Researcher: The target is the Ig-like V-type domain of mouse Selection and upkeep of intraepithelial T-cells protein 8: EKLRVTTPTRHLLARVGGQAELSCQVIPPHSVMHMEVRWFRSGHSQPVYLYRGGHKMSEEAAPEYANRTEFVKEAIGEGKVSLRIYNINILDDGPYQCSFNDSGFIDVAIMNLNVT

The starting nanobody, numbered sequentially along its chain, is: EVQLVESGGGLVQPGGSLRLSCAASGFTLLFFFMSWVRQAPGKGLEWIGRIFGSENLEYNPSLQSLVTISRDNSKNTLYLQMNSLRAEDTATYYCARSLGFDNDFDYWGQGTTVTVSS

The predicted pose of the binder on its target:
């Protein structure tokens, strides 16, 4: 079976001042510790969060997210990761993508964050 | 400079098959919803289907058995395979890009014309 990227939750709700968790995973289960993992707004060039080489790449992330995101990687060996975004504001509303990139493989999932 | 260029249209007999291509430049197809849409002469637009990533492939239910959408990421090219063509499939076929889950298209190709006739 070919490796694919998916999300368990395509539609997310968050209140202003609250938090959101953008979850992504590969199917079938497979470690993604060695991959480049990105969360980004659809159509935006700067990522919300970038993981590469086992590290957060803070310099490449959009400044409005730099101090209010947390990468959740307890299940990274099974290909499950999440990004928590804290202190949600109305401008965070819209579609987000997560991508997994490794030589010879790239795939994405999309989820919509509705802010109320 | 986003560009979408369709090709592969032409004259085909009823019952025939045809594969259309949409070459994209200025962006990476994988990260966008990509749709095929057609317009028969004198008619409105009819959405055929769309693709995003590996998990999101949807078709117009009335056309689902006749068409297949695919993407070649290495060529940054979208395809529409059409089978068992009928005269009513005569139309100009467009590829179009959208950013989210809806069909709010921000870029369109110029179209390629398919004529199904004896």
């Amino acid at each position: 079976e070919k490796l694919r990227v998916t999300t368990p939750t395509r539609h997310l709700l968050a209140r202003v001042g609250g938090q959101a968790e953008l979850s992504c995973q590969v199917i079938p289960p497979h470690s993604v510790m060695h991959m480049e993992v990105r969360w980004f707004r659809s159509g935006h060039s700067q990522p919300v969060y970038l993981y590469r080489g086992g590290h957060k790449m803070s310099e490449e992330a959009a400044p409005e997210y730099a101090n209010r995101t947390e990468f959740v990687k307890e299940a990274i060996g099974e290909g499950k990761v999440s990004l928590r975004i804290y202190n949600i504001n109305i401008l965070d509303d819209g579609p987000y993508q997560c991508s997994f990139n490794d030589s010879g493989f790239i795939d994405v999932a999309i989820m919509n964050l509705n802010v109320t | 400079e986003v560009q979408l260029v369709e090709s592969g249209g032409g004259l085909v007999q009823p019952g025939g098959s045809l594969r259309l291509s949409c070459a994209a430049s200025g962006f990476t197809l994988l990260f966008f919803f990509m749709s095929w849409v057609r317009q028969a002469p004198g008619k409105g637009l009819e959405w055929i289907g769309r693709i995003f990533g590996s998990e999101n492939l949807e078709y117009n239910p009335s056309l689902q058995s006749l068409v297949t959408i695919s993407r070649d990421n290495s060529k940054n090219t979208l395809y529409l395979q059409m089978n068992s063509l009928r005269a009513e499939d005569t139309a100009t076929y467009y590829c179009a890009r959208s950013l989210g889950f809806d069909n709010d298209f921000d870029y369109w190709g110029q179209g390629t014309t398919v004529t199904v006739s004896s």

Modeller: All structures and binding effects here are computed, and none has been checked by experiment.

Researcher: What happens with two binder substitutions together, Gly53 to Tyr in CDR2 and Phe101 to Met in CDR3?

Modeller: The modelled interaction gets much weaker. Originally, Gly53 grazes target Asp107 and Val108, while Phe101 rests against target Ile110, Met111 and Asn112. The variant has no reliable placement on the target. Tyrosine may crowd a tight spot, or methionine may replace the ring poorly, but their effects cannot be separated. Neither is kept.

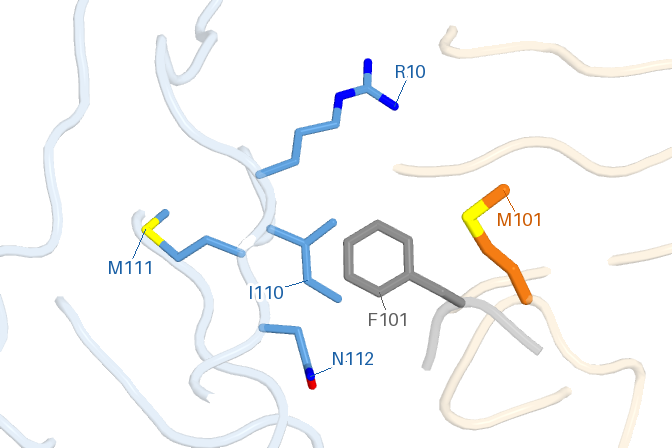
Phe101 to Met, laid onto the earlier pose, with the old side chain gray, the new one orange, and target Arg10, Ile110, Met111 and Asn112 blue. Only one of the repeated predictions is pictured each time, with dashes for its possible hydrogen bonds; a bond that most other predictions lack is treated as absent in the text.

Researcher: How does Phe31 to Val, in CDR1, compare with the starting design?

Modeller: It comes out far behind in the prediction. Phe31 lies against target Phe40, Ile106 and Val108 and has a backbone hydrogen bond to target Gln97. With valine, the binding arrangement becomes uncertain. Although still hydrophobic, it is probably too short to cover that patch.

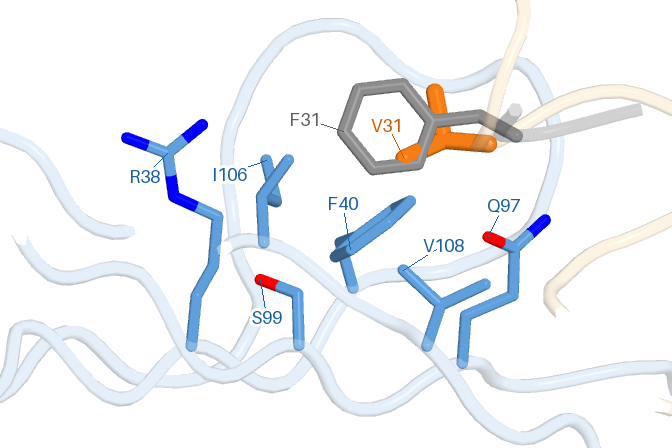
Phe31 to Val beside target Phe40, Gln97, Ile106 and Val108.

Researcher: And Phe52 to Trp, in CDR2?

Modeller: Computed binding goes down sharply. Phe52 fits against target Gln97, Val108, Ala109 and Ile110, whereas the tryptophan design cannot be placed with confidence. This strand surface may lack room for the larger double ring.

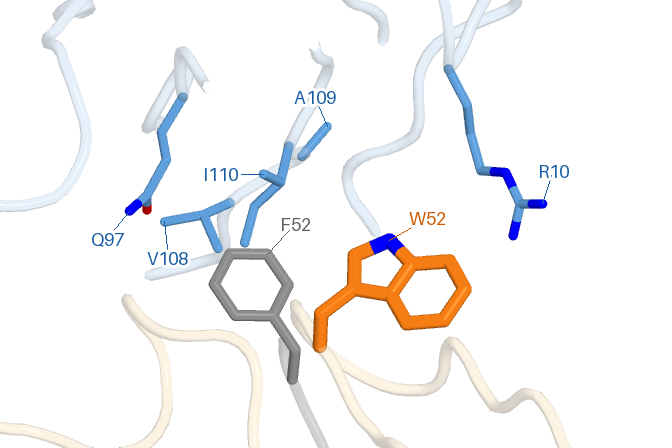
Phe52 to Trp with target Gln97, Val108, Ala109 and Ile110.

Researcher: What about Phe52 to Asn with Glu55 to Gln, both in CDR2?

Modeller: That is a much poorer predicted binder, with no dependable bound structure. Asparagine puts a small polar group where the ring meets a mostly hydrophobic surface. Glutamine removes the charge behind Glu55's salt bridge to target Arg4. Either could contribute.

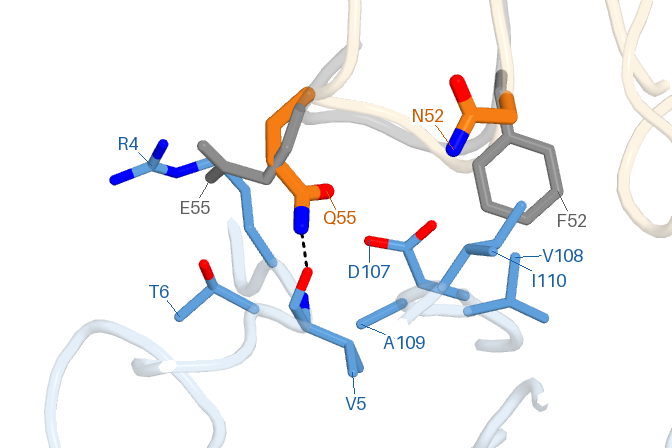
Phe52 to Asn and Glu55 to Gln near target Arg4, Val108, Ala109 and Ile110.

Researcher: Suppose Leu30 to Trp in CDR1 accompanies Gly53 to Leu.

Modeller: The pair is predicted to be very harmful. Leu30 normally sits against target Ile106 and Val108, and Gly53 lies close to the same strand. Both substitutions add bulk there, and no convincing complex emerges. Crowding is plausible, though I cannot assign it to either position.

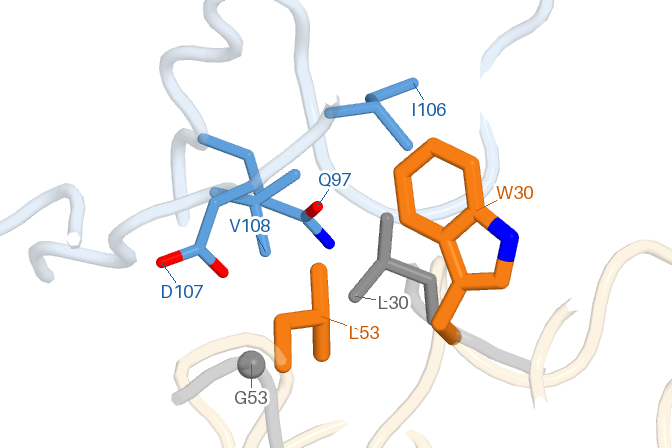
Leu30 to Trp and Gly53 to Leu, overlaid on the earlier pose, with target Ile106, Asp107 and Val108.

Researcher: What does Phe52 to Asn do alone?

Modeller: It also falls far behind the starting design in the prediction. The binder's placement is unreliable even with Glu55 retained, so this substitution is enough to do the damage. Losing the ring's hydrophobic cover over target Val108, Ala109 and Ile110 is the likely reason.

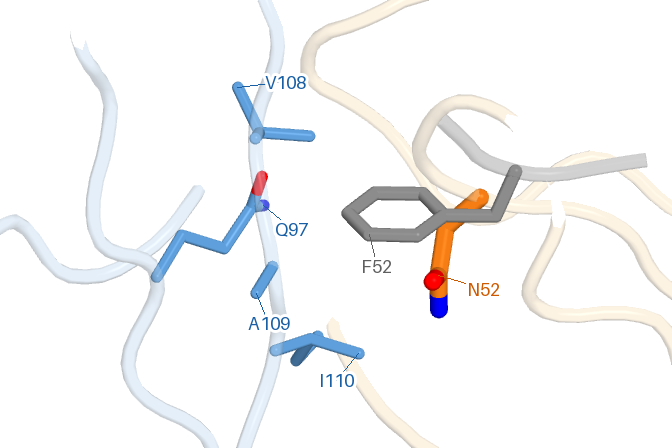
Phe52 to Asn facing target Gln97, Val108, Ala109 and Ile110.

Researcher: How about Asn56 to Tyr, in CDR2?

Modeller: The modelled interaction gets stronger. Asparagine only brushes Arg10, in a target loop, while tyrosine lies against it. An aromatic ring offers a broad face for arginine's long chain and flat charged end, which may explain the gain. Binder Phe101 also picks up target His11. The Tyr56 variant becomes the best design so far.

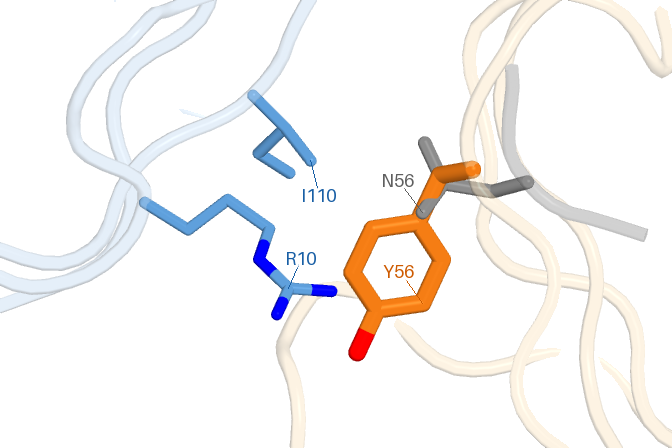
Asn56 to Tyr beside target Arg10 and Ile110.

Researcher: On that background, what follows from Leu30 to Phe plus Asn103 to Gly in CDR3?

Modeller: Computed binding goes down. Phe30 keeps leucine's contacts with target Ile106 and Val108 and adds Asp107, and binder Phe32 reaches target Gly43. However, Tyr56 loses target Arg10, and Phe101 loses target Met111 and Asn112. Binder position 103 has no consistent contact before or after. The nanobody may shift toward its CDR1 side, through either substitution. Both are dropped.

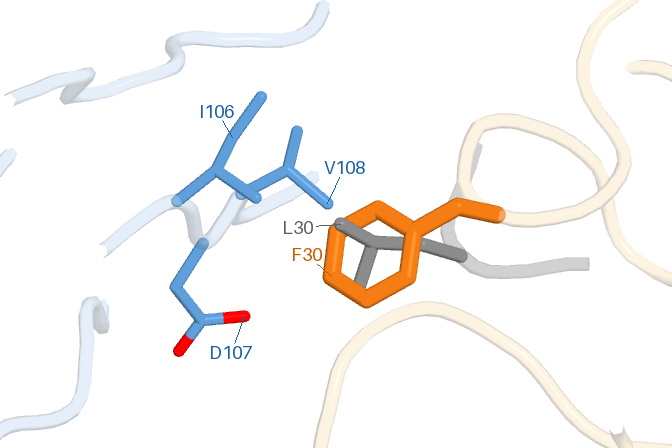
Leu30 to Phe with target Ile106, Asp107 and Val108.

Researcher: And Glu58 to Asp, in CDR2?

Modeller: It is predicted to be harmless, with about the same result as the best design so far. Neither side chain steadily touches the target, and the charge is preserved, so shortening it probably matters little. Glu58 stays.

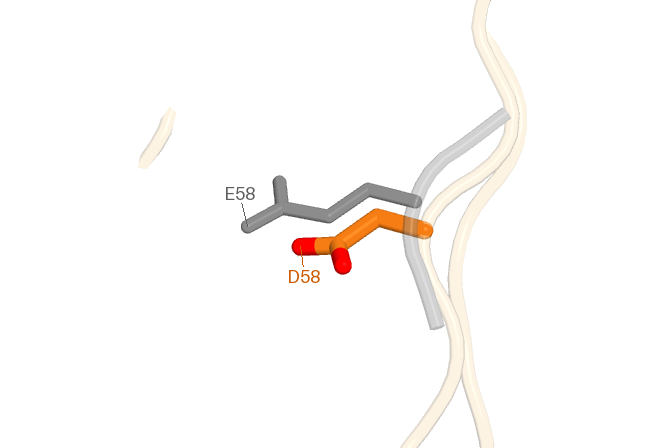
Glu58 to Asp, with no target residue near enough to draw.

Researcher: What about Phe33 to Ile in CDR1, together with Asn103 to Thr?

Modeller: This design comes out ahead in the prediction. Isoleucine meets target Ile110, as phenylalanine does, and binder position 103 still has no lasting contact. Phe101 actually loses its packing against target Met111 and Asn112, so the contacts do not explain the gain. Neither substitution can be credited alone, and both are carried forward with Tyr56.

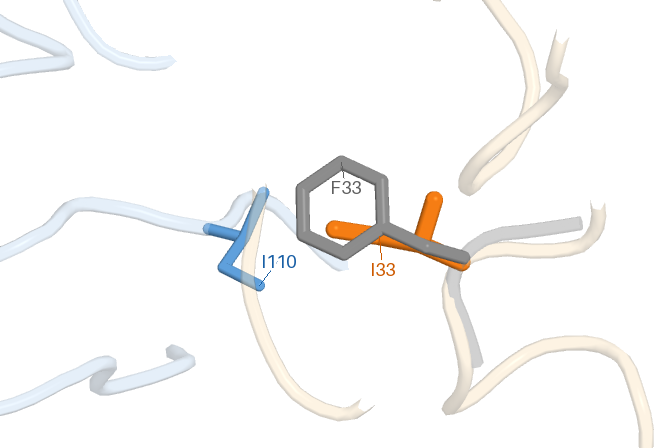
Phe33 to Ile next to target Ile110.

Researcher: What is the effect of Tyr56 to Glu?

Modeller: The modelled interaction becomes far weaker. Glutamate might seem a natural partner for the positive target Arg10, but the variant has no trustworthy bound arrangement. Tyrosine's broad contact with that arginine appears to offer something an opposite charge cannot replace. Tyr56 is retained.

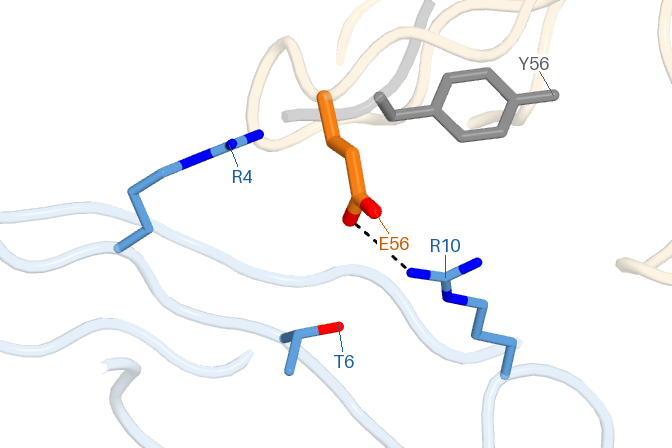
Tyr56 to Glu near target Arg4, Thr6 and Arg10.

Researcher: And Ile33 to Met?

Modeller: Computed binding goes up. Both residues touch target Ile110, but with methionine, binder Phe101 regains target Met111 and Asn112, and binder Ser54 gains contact with target Arg4. A flexible, unbranched hydrophobic chain may let the surrounding loops settle more closely. Met33 joins Tyr56 and Thr103 in the best design so far.

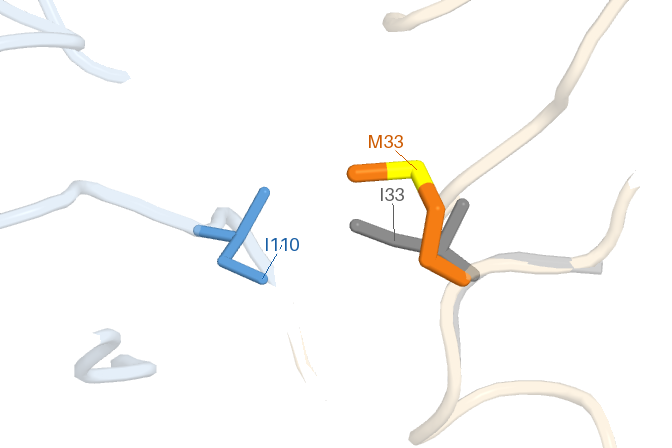
Ile33 to Met alongside target Ile110.

Researcher: How does that design respond to Phe52 to Ile?

Modeller: It becomes a poorer predicted binder. Isoleucine holds on to target Ile110 but gives up Gln97, Val108 and Ala109, and binder Glu55 stops packing against target Arg4. Taken with tryptophan and asparagine, this suggests the site needs phenylalanine's size and flat shape as well as its hydrophobicity. Phe52 stays.

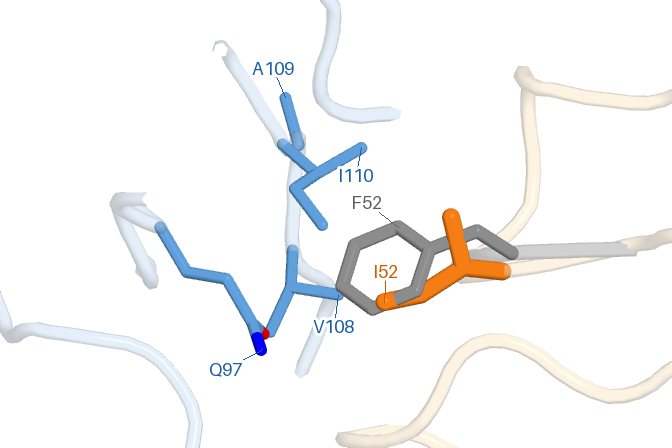
Phe52 to Ile with target Gln97, Val108, Ala109 and Ile110.

Researcher: What happens with Ser54 to Tyr, in CDR2?

Modeller: It is predicted to be very harmful. Serine touches target Arg4 and hydrogen-bonds to target Asp107 through both backbone and side chain. With tyrosine, the complex is poorly defined. Its hydroxyl sits much farther out, so it probably cannot reproduce that close geometry, and its ring may crowd the strand.

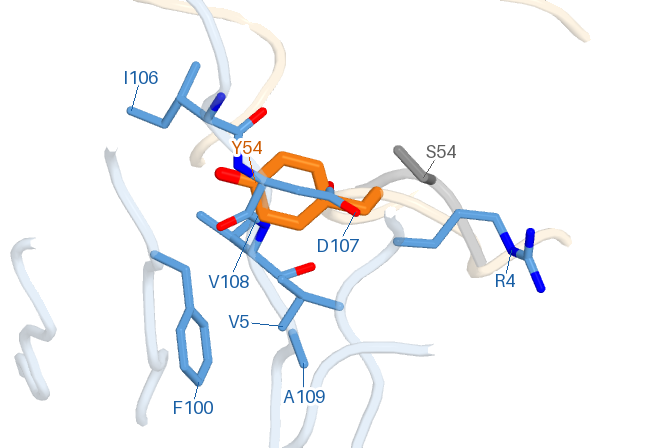
Ser54 to Tyr, superimposed on the earlier pose, near target Arg4, Val5, Asp107 and Ala109.

Researcher: And Phe32 to Tyr, in CDR1?

Modeller: Computed binding is essentially unchanged. Phenylalanine has no persistent target contact, and tyrosine only skims Gly43 in a target loop. The added hydroxyl seems to have little to do at this edge, and it is not carried forward.

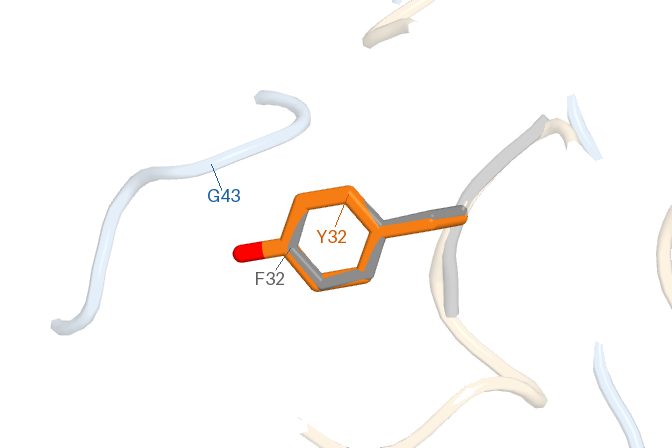
Phe32 to Tyr near target Gly43.

Researcher: What does Leu30 to Arg do?

Modeller: The design lands far behind in the prediction. Leucine's contact with target Ile106 and Val108 gives way to an uncertain binding mode. Those hydrocarbon side chains offer no partner for a charge, so placing arginine against them is likely costly.

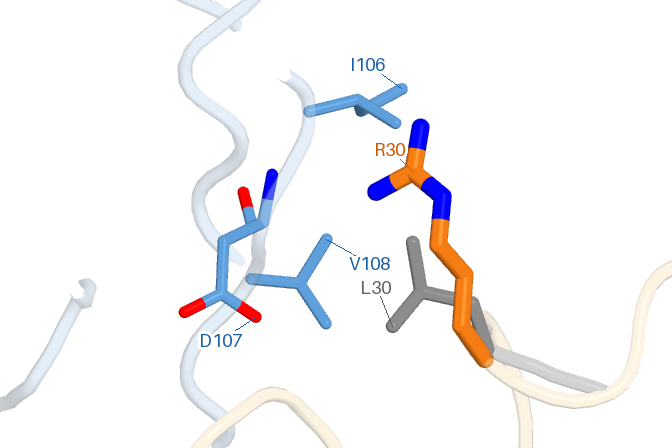
Leu30 to Arg, laid over the earlier pose, with target Ile106, Asp107 and Val108.

Researcher: What about Tyr56 to Asn, restoring the starting residue?

Modeller: The modelled interaction gets much weaker than in the best design so far. Tyrosine's packing against target Arg10 is replaced by glancing contacts with target Arg10 and Ile110. Binder Arg50 also ends up near target Arg10, bringing like charges together. Tyrosine may therefore both supply contact and help keep those charges apart.

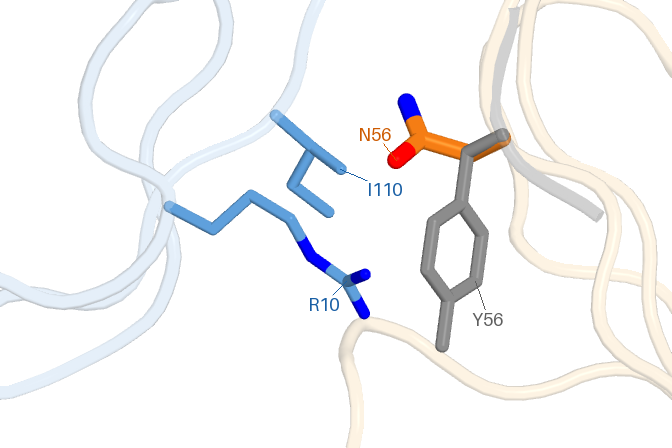
Tyr56 to Asn beside target Arg10 and Ile110.

Researcher: How do Phe52 to Val and, in CDR3, Leu99 to Val fare together?

Modeller: Computed binding drops steeply. Val52 keeps only target Ile110 from the ring's contacts. Val99 still touches target Ser42 but lacks Leu99's backbone hydrogen bond to it. Binder Met33 loses target Ile110, and Ser54 and Glu55 no longer pack against target Arg4. Glu55 gains a hydrogen bond to target Thr6 and a salt bridge to target Arg10, which apparently do not compensate. The loss cannot be divided between the substitutions, and neither is kept.

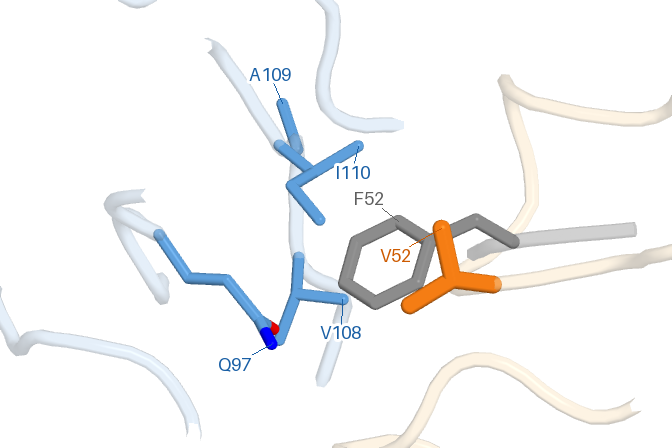
Phe52 to Val facing target Gln97, Val108, Ala109 and Ile110.

Researcher: And Phe31 to Thr with Phe101 to Leu?

Modeller: That gives a far poorer predicted binder. Thr31 preserves the backbone hydrogen bond to target Gln97 but loses the packing against Phe40, Ile106 and Val108. Leu101 retains target Arg10, His11 and Met111 but loses Ile110 and Asn112, and binder Met33 also parts from Ile110. Both smaller side chains cover less of the target, although their separate costs are unknown.

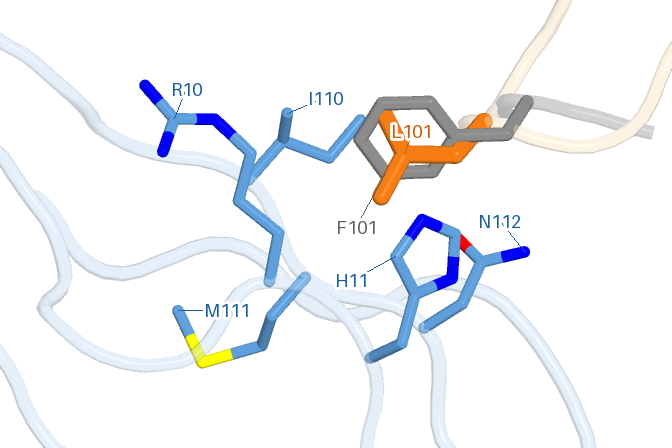
Phe101 to Leu among target Arg10, His11, Ile110, Met111 and Asn112.

Researcher: Which design is best overall?

Modeller: The one carrying Phe33 to Met, Asn56 to Tyr and Asn103 to Thr. It is a far better predicted binder than the start, with a confidently modelled interface: EVQLVESGGGLVQPGGSLRLSCAASGFTLLFFMMSWVRQAPGKGLEWIGRIFGSEYLEYNPSLQSLVTISRDNSKNTLYLQMNSLRAEDTATYYCARSLGFDTDFDYWGQGTTVTVSS

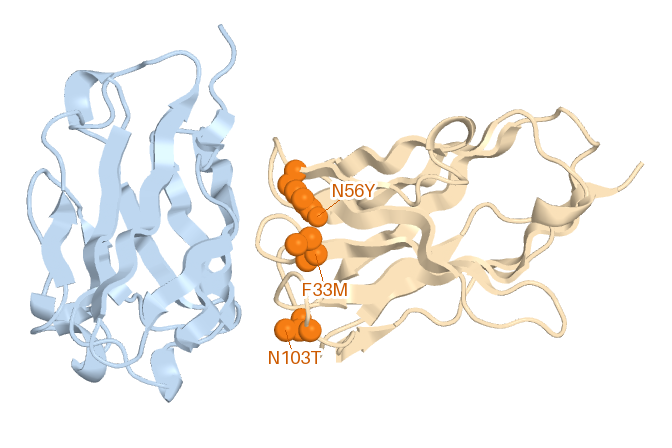
The whole final complex, with the target pale blue, the binder pale orange and side chains that differ from the start as orange spheres.

Researcher: What does this target want from a binder?

Modeller: The predictions favor hydrophobic cover along the target strand from Ile106 to Asn112. On the binder, that means leucine at 30, phenylalanine at 31 and 52, and flexible methionine at 33. Phe101 covers the far end, though it is only ever changed alongside another residue.

Around that core, they favor aromatic Tyr56 against target Arg10 and small Ser54 hydrogen-bonding to target Asp107. Glu55's salt bridge to target Arg4, Leu99's contact with target Ser42 and the compact Gly53 look worth keeping, on evidence from paired substitutions. Binder positions 32 and 58 tolerate conservative changes, and Thr103's own contribution is unresolved.

The predictions argue against shrinking Phe31, making Phe52 larger, smaller or polar, putting arginine at 30, adding bulk at 54, or trading Tyr56's ring for a short polar or acidic side chain.